The target is a metallopeptidase family protein, or possibly one domain of it, from the Bacteroidota/Chlorobiota group.

Target sequence: MAQQRGHIELTRDAFEEIAQDAYDALPDDFHDTIDNVYIVVEDYPSEETQKKMRVSREGLLGLYEGVPLTQRGTWYGSTPVLPDRITLYQKNIEAVCRDEDELELRIMEVLFHELGHYFGMDEKQVRAAMKKFM

The starting binder was a 116-residue nanobody (VHH): QVQLQESGGGLVQAGGSLRLSCVASGRTDGLYRNVWFRQAPGKERKFVAAIEDDETDYAESVKGRFTISRDNAKNTVHLQMNSLKPEDTAVYYCHSEEEDRLAIYWGKGTQVTVSS

This is the structural model for those sequences.
């Protein structure tokens, strides 16, 4: 039984549904100002990502790739906005969660953290925003 | 970049006590959440205890018997295990999370065996 396993394991489709629910539950401020961010799910970080971030395969929950909003120039008239990407590492997140409720909360934390960086927030600002919402 | 090393495991009779330690080395200044998990033979890894900003949480099966604590000056997390039962027999894994990069770390584990 899933309860006796000590951590949750989902199909990719089930995980992606929960990740979408977590994204949709984020504050309206995040949604109102985000122009081109999408979520990708992978089992584990690639060997290239492991080297770049100096982590093991099991050592990363998520990764934001893109240019933070505060470092962009005027959008109009510059190069097309590149898609920003947030990758969730499914097996690593599942390894620390016991059920779907804990999984959804953990994914929300990962997204909050990575989107905070998109907005140029420091760690103190990210934590404050998370406490207000969660 | 961060390495976790557990110690303090061993063989103990039921009713006895053990104190596990997990020492973090490397770039440890960003670690904020620490967790102990355990894995019995043939079973999945299970949550035991966690500590974050002095808040603690425990699995129901260990409440009142186990105590997690953290010594930030030594980058060490402890699990004091009292009133041990044969069902506590497992490999105990230390787990830590970084605040900044969402990086997580796992130790290699230490064996705890509780005999009847």

The site took in the target's loop and strand at E58–G62, the stretch around V96 and R98, and helical residues from R106 to R127. Numbering runs sequentially along each chain and follows no antibody scheme. All structures and binding outcomes here were computed, not measured. Each mutant was made from the baseline, the best design up to that point, and compared with it. Substitutions are always in the binder.

E99T changed a CDR3 glutamate that formed a salt bridge with target R127, sat near the like-charged E123 and hydrogen-bonded to H113 through its backbone. The variant was predicted to bind about as well, and the baseline stayed. T99 kept the backbone bond and rested against E123, which binder D100 no longer touched. Losing an attraction and a repulsion together may have evened out.

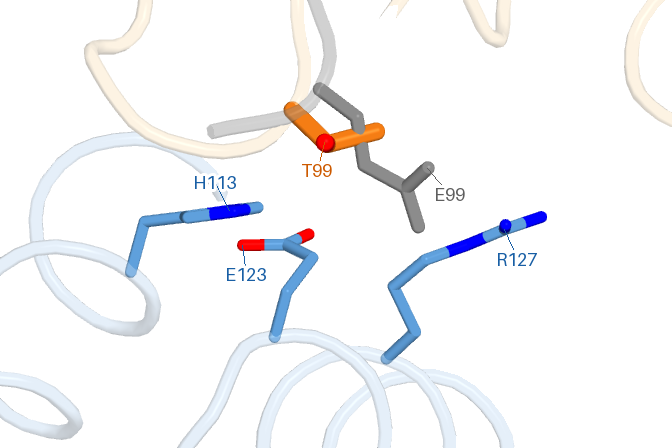
E99T beside target H113, E123 and R127, with the old side chain in gray, the new one in orange and target residues in blue. Only one of the repeated predictions is pictured each time, with dashes for its possible hydrogen bonds; a bond that most other predictions lack is treated as absent in the text.

D100P replaced an aspartate that lay against target E123 and made a backbone hydrogen bond to H113. Swapping in proline left a weaker predicted binder, and it was dropped. The complex could not be modelled reliably. Proline restricts the backbone and lacks an amide hydrogen, either of which could have disturbed the loop.

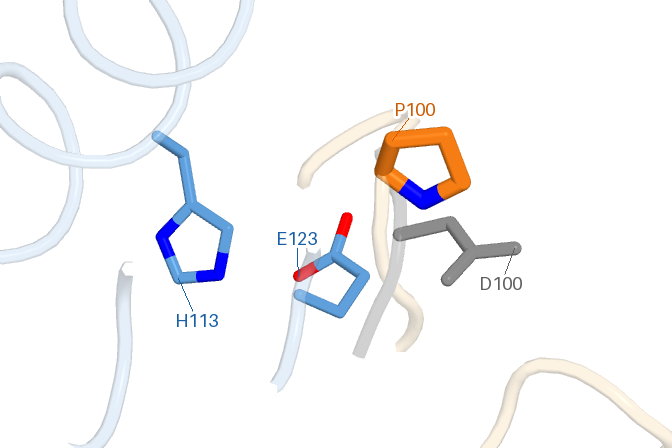
D100P with target H113 and E123.

D57W, in CDR2, altered a residue that only grazed target R98. The model said it weakened the interface, so D57 stayed. The tryptophan found no consistent partner on the target. Even a loosely placed negative charge may have suited R98 better than a bulky ring.

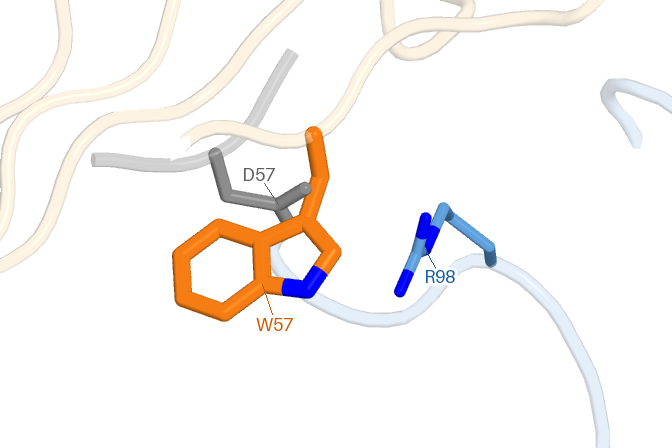
D57W with target R98.

D53N/L102A/I104K changed a CDR2 residue and part of CDR3. D53 had a salt bridge with target R127. L102 lay against V110, H113 and E114, and I104 against E58, G59 and L61, and their backbones hydrogen-bonded to those of L61 and G59, respectively. This combination greatly weakened the predicted interaction and was set aside. No dependable binding geometry emerged. The loss of hydrophobic bulk and of the salt bridge could both have contributed, but their effects cannot be separated.

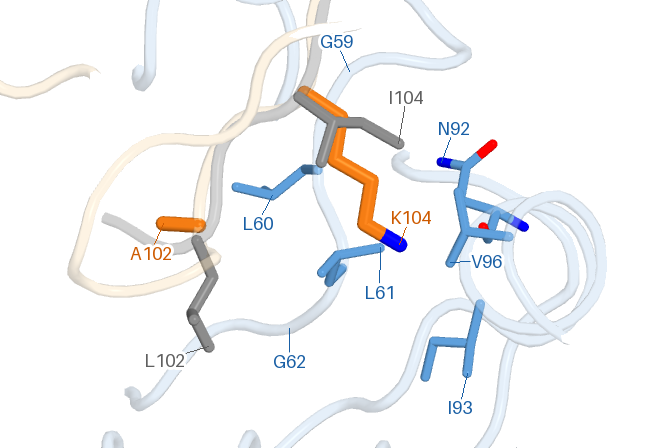
L102A and I104K laid onto the baseline's pose, near target G59–G62, N92, I93 and V96.

L102G/A103D/I104E replaced the same leucine and isoleucine, along with the alanine between them, which brushed target V55, G59 and L60. The short version: likely much worse binding, and no change of baseline. The binder's placement was again uncertain. Together the substitutions stripped nonpolar surface, loosened the backbone and brought acids toward target E58, all plausibly unfavorable for a segment that paired with the target's main chain.

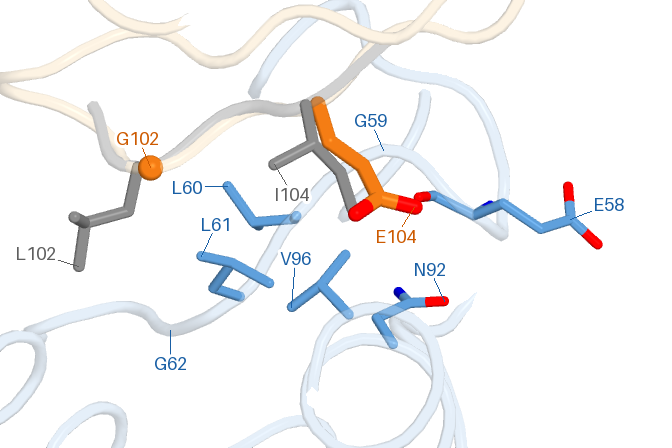
L102G and I104E overlaid on the baseline's pose, near target E58–G62, N92 and V96.

D100N put an amide in place of the aspartate that touched target E123 and H113. This variant was predicted to bind worse and was not kept. N100 still met E123 but lost the backbone bond to H113, and binder R101 lost its bond to M53. New contacts from binder K46 to target Q4 and R5, and from W106 to E58, evidently did not compensate. As with proline, the loop may have depended on aspartate for its shape.

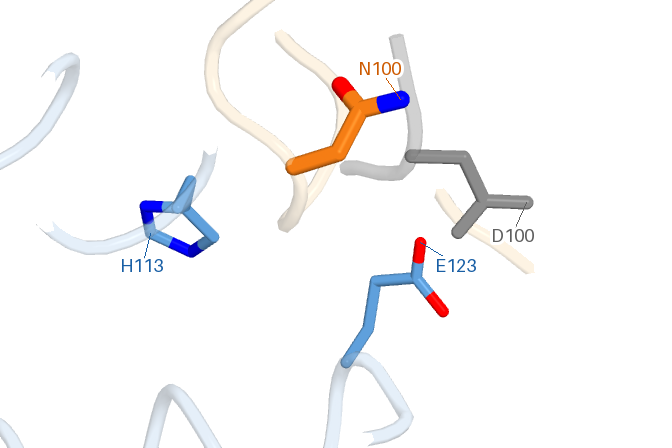
D100N with target H113 and E123.

R101S removed an arginine that hydrogen-bonded to the backbone of target M53. Swapping in serine left an about equally good binder in the model, and the baseline kept R101. S101 made a backbone hydrogen bond to H113, and binder L102 picked up G62. The link to M53 therefore seemed replaceable.

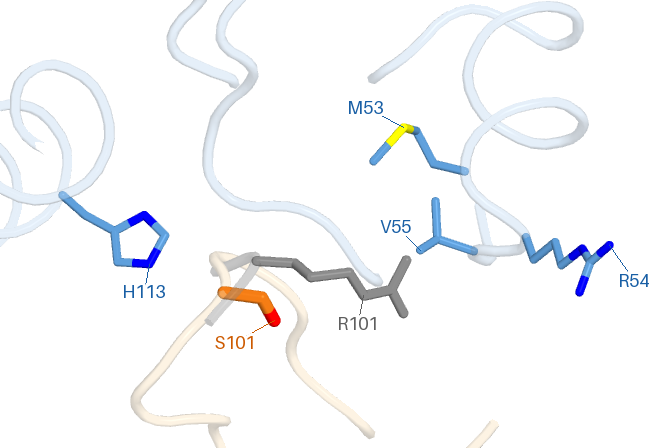
R101S with target M53, R54, V55 and H113.

L102M/A103V/I104V returned to the CDR3 segment that ran along target G59–L61 and reached V110, H113 and E114. The model said it strengthened the interface, and it became the baseline. M102 kept leucine's contacts and added G62, V103 settled against V55, and V104 held G59 and L61 while giving up E58. The backbone pairing survived, though binder R101 let go of M53. The segment probably fitted more snugly while staying hydrophobic, but no single substitution can be credited.

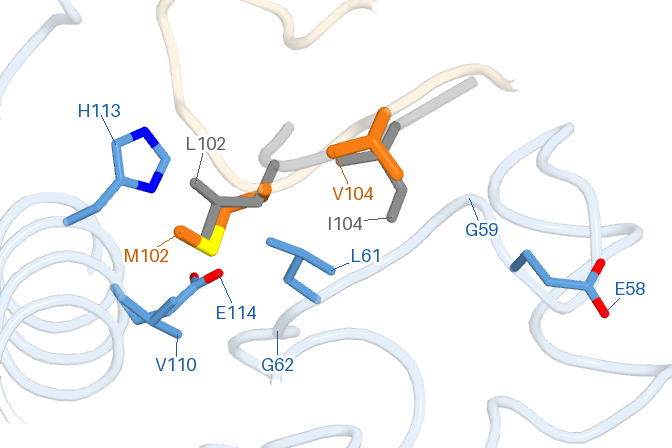
L102M and I104V with target E58, G59, L61, G62, V110, H113 and E114.

V103R replaced the new valine, which leaned on target V55. It strengthened the predicted interaction and was carried forward. R103 still touched V55 and added a hydrogen bond to the backbone of M53, presumably because arginine offers a long nonpolar stem with a hydrogen-bonding tip. Nearby, binder R101 gained contact with H113, while M102 drew away from V110 and H113.

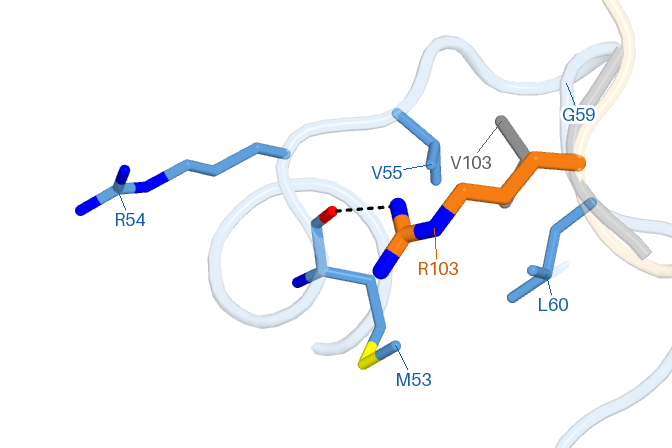
V103R with target M53, R54, V55, G59 and L60.

M102I changed a methionine that by then touched target E114 and kept its backbone bond to L61. The upshot was likely better binding, and I102 entered the baseline. Isoleucine preserved those contacts and also met L60, G62, V110 and H113, while binder R101 gained a backbone hydrogen bond to R106. A stiffer, β-branched side chain may have filled this spot better and favored the extended backbone needed for pairing.

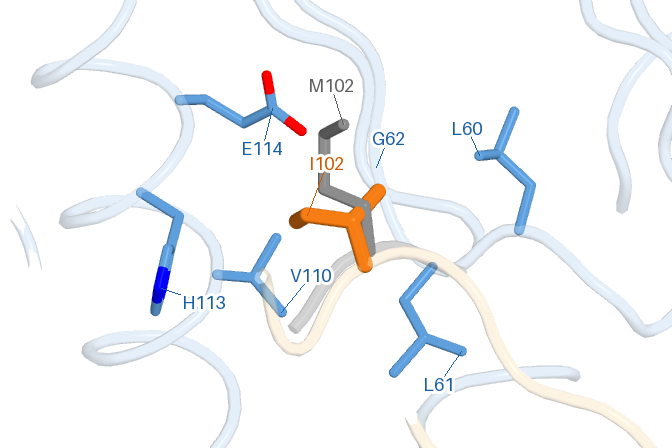
M102I with target L60, L61, G62, V110, H113 and E114.

E99R reversed the charge of the glutamate that still had its salt bridge to target R127 and its backbone bond to H113. The variant was predicted to bind better and became the baseline. R99 gave up both interactions and lay against E123, despite being close to the like-charged R127. Binder D100 was no longer close to E123, and framework E44 settled against target H7. Read alongside E99T, this suggested that the salt bridge was dispensable and that a positive side chain suited E123 better.

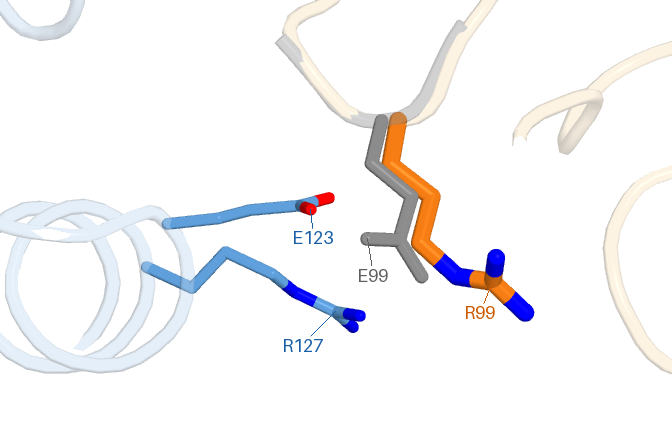
E99R with target E123 and R127.

I102M put methionine back, now alongside R99, where isoleucine touched target G62, V110, H113 and E114. The swap left a far weaker predicted binder, so I102 stayed. M102 kept the backbone bond to L61 and most of the packing but lost H113, and binder E44 lost H7. The direction agreed with the earlier preference for isoleucine, although these modest changes do not explain the size of the drop.

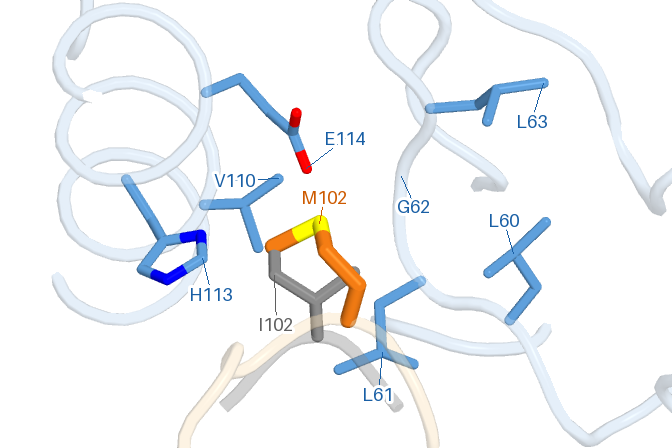
I102M with target L60–L63, V110, H113 and E114.

R99S/I102L/V104I removed the arginine lying against target E123 and restored the starting residues at 102, beside V110 and H113, and at 104, beside G59 and L61. The model said this weakened the interface, and the baseline stood. S99 made a backbone bond to H113 but did not touch E123, L102 lost H113, and I104 regained E58. The missing E123 and H113 packing may have mattered, but the substitutions were not tested apart.

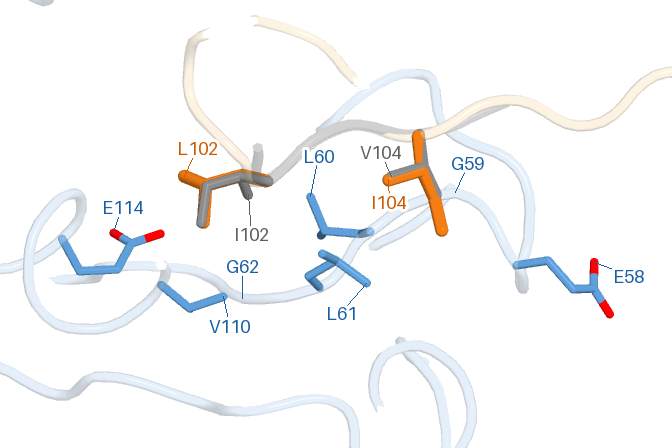
I102L and V104I with target E58–G62, V110 and E114.

Y32E/D57K/E97Y touched all three CDRs. In the baseline, Y32 lay against target R127 and hydrogen-bonded to it, D57 now formed a salt bridge with R98, and E97 formed one with R106. The combination sharply weakened the predicted interaction and was rejected. The model found no trustworthy arrangement of the two proteins. Removing the acidic partners of R98 and R106, and placing a lysine near R98, was a plausible cause, though the share of each substitution is unknown.

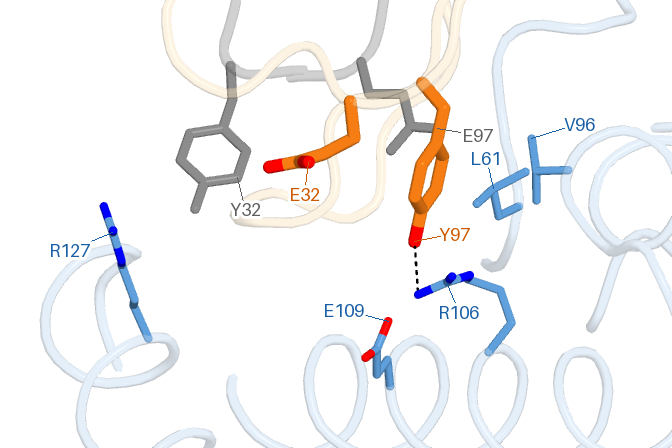
Y32E and E97Y with target L61, V96, R106, E109 and R127.

H95K replaced a histidine at the base of CDR3 that rested on target V96. In short, binding was likely much worse, and H95 stayed. K95 still reached V96, but binder E44 lost H7, R99 lost E123, and D100 came close to the like-charged E123. A flexible, charged side chain may have sat poorly against valine and shifted the wider interface.

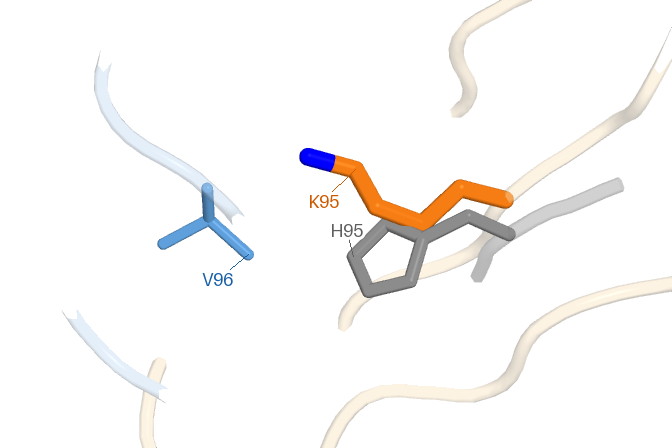
H95K with target V96.

The best design overall was E99R/L102I/A103R/I104V, which had a confidently modelled interface and was predicted to bind far better than the start.

Final sequence: QVQLQESGGGLVQAGGSLRLSCVASGRTDGLYRNVWFRQAPGKERKFVAAIEDDETDYAESVKGRFTISRDNAKNTVHLQMNSLKPEDTAVYYCHSEERDRIRVYWGKGTQVTVSS

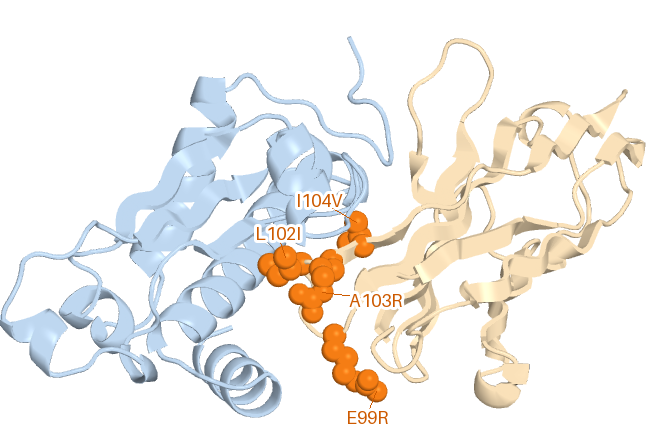
The whole final complex, with the target in pale blue, the binder in pale orange and side chains that differ from the start as orange spheres.

For this target, the predictions favored a CDR3 whose backbone pairs with target L61 and G59 through hydrophobic residues at binder 102 and 104. Isoleucine did best at 102, against G62, V110, H113 and E114. Valine served at 104, though it was never tested alone. Arginine was preferred at 99, beside E123, and at 103, although the latter's contacts with M53 and V55 were not evident in the final model. Position 101 accepted serine early on, while the retained arginine ended in a salt bridge with target E109.

Around that core, the models favored keeping D100, H95 against target V96, and acids at 57 and 97 facing target R98 and R106. Binder Y32 met R127, and framework residues 44–47 met the target's N-terminal loop and R98. The changes to avoid were proline or asparagine at 100, tryptophan at 57, lysine at 95, a return to methionine at 102, and combinations that shrank 102 while charging 104 or removed the acids facing the target's arginines.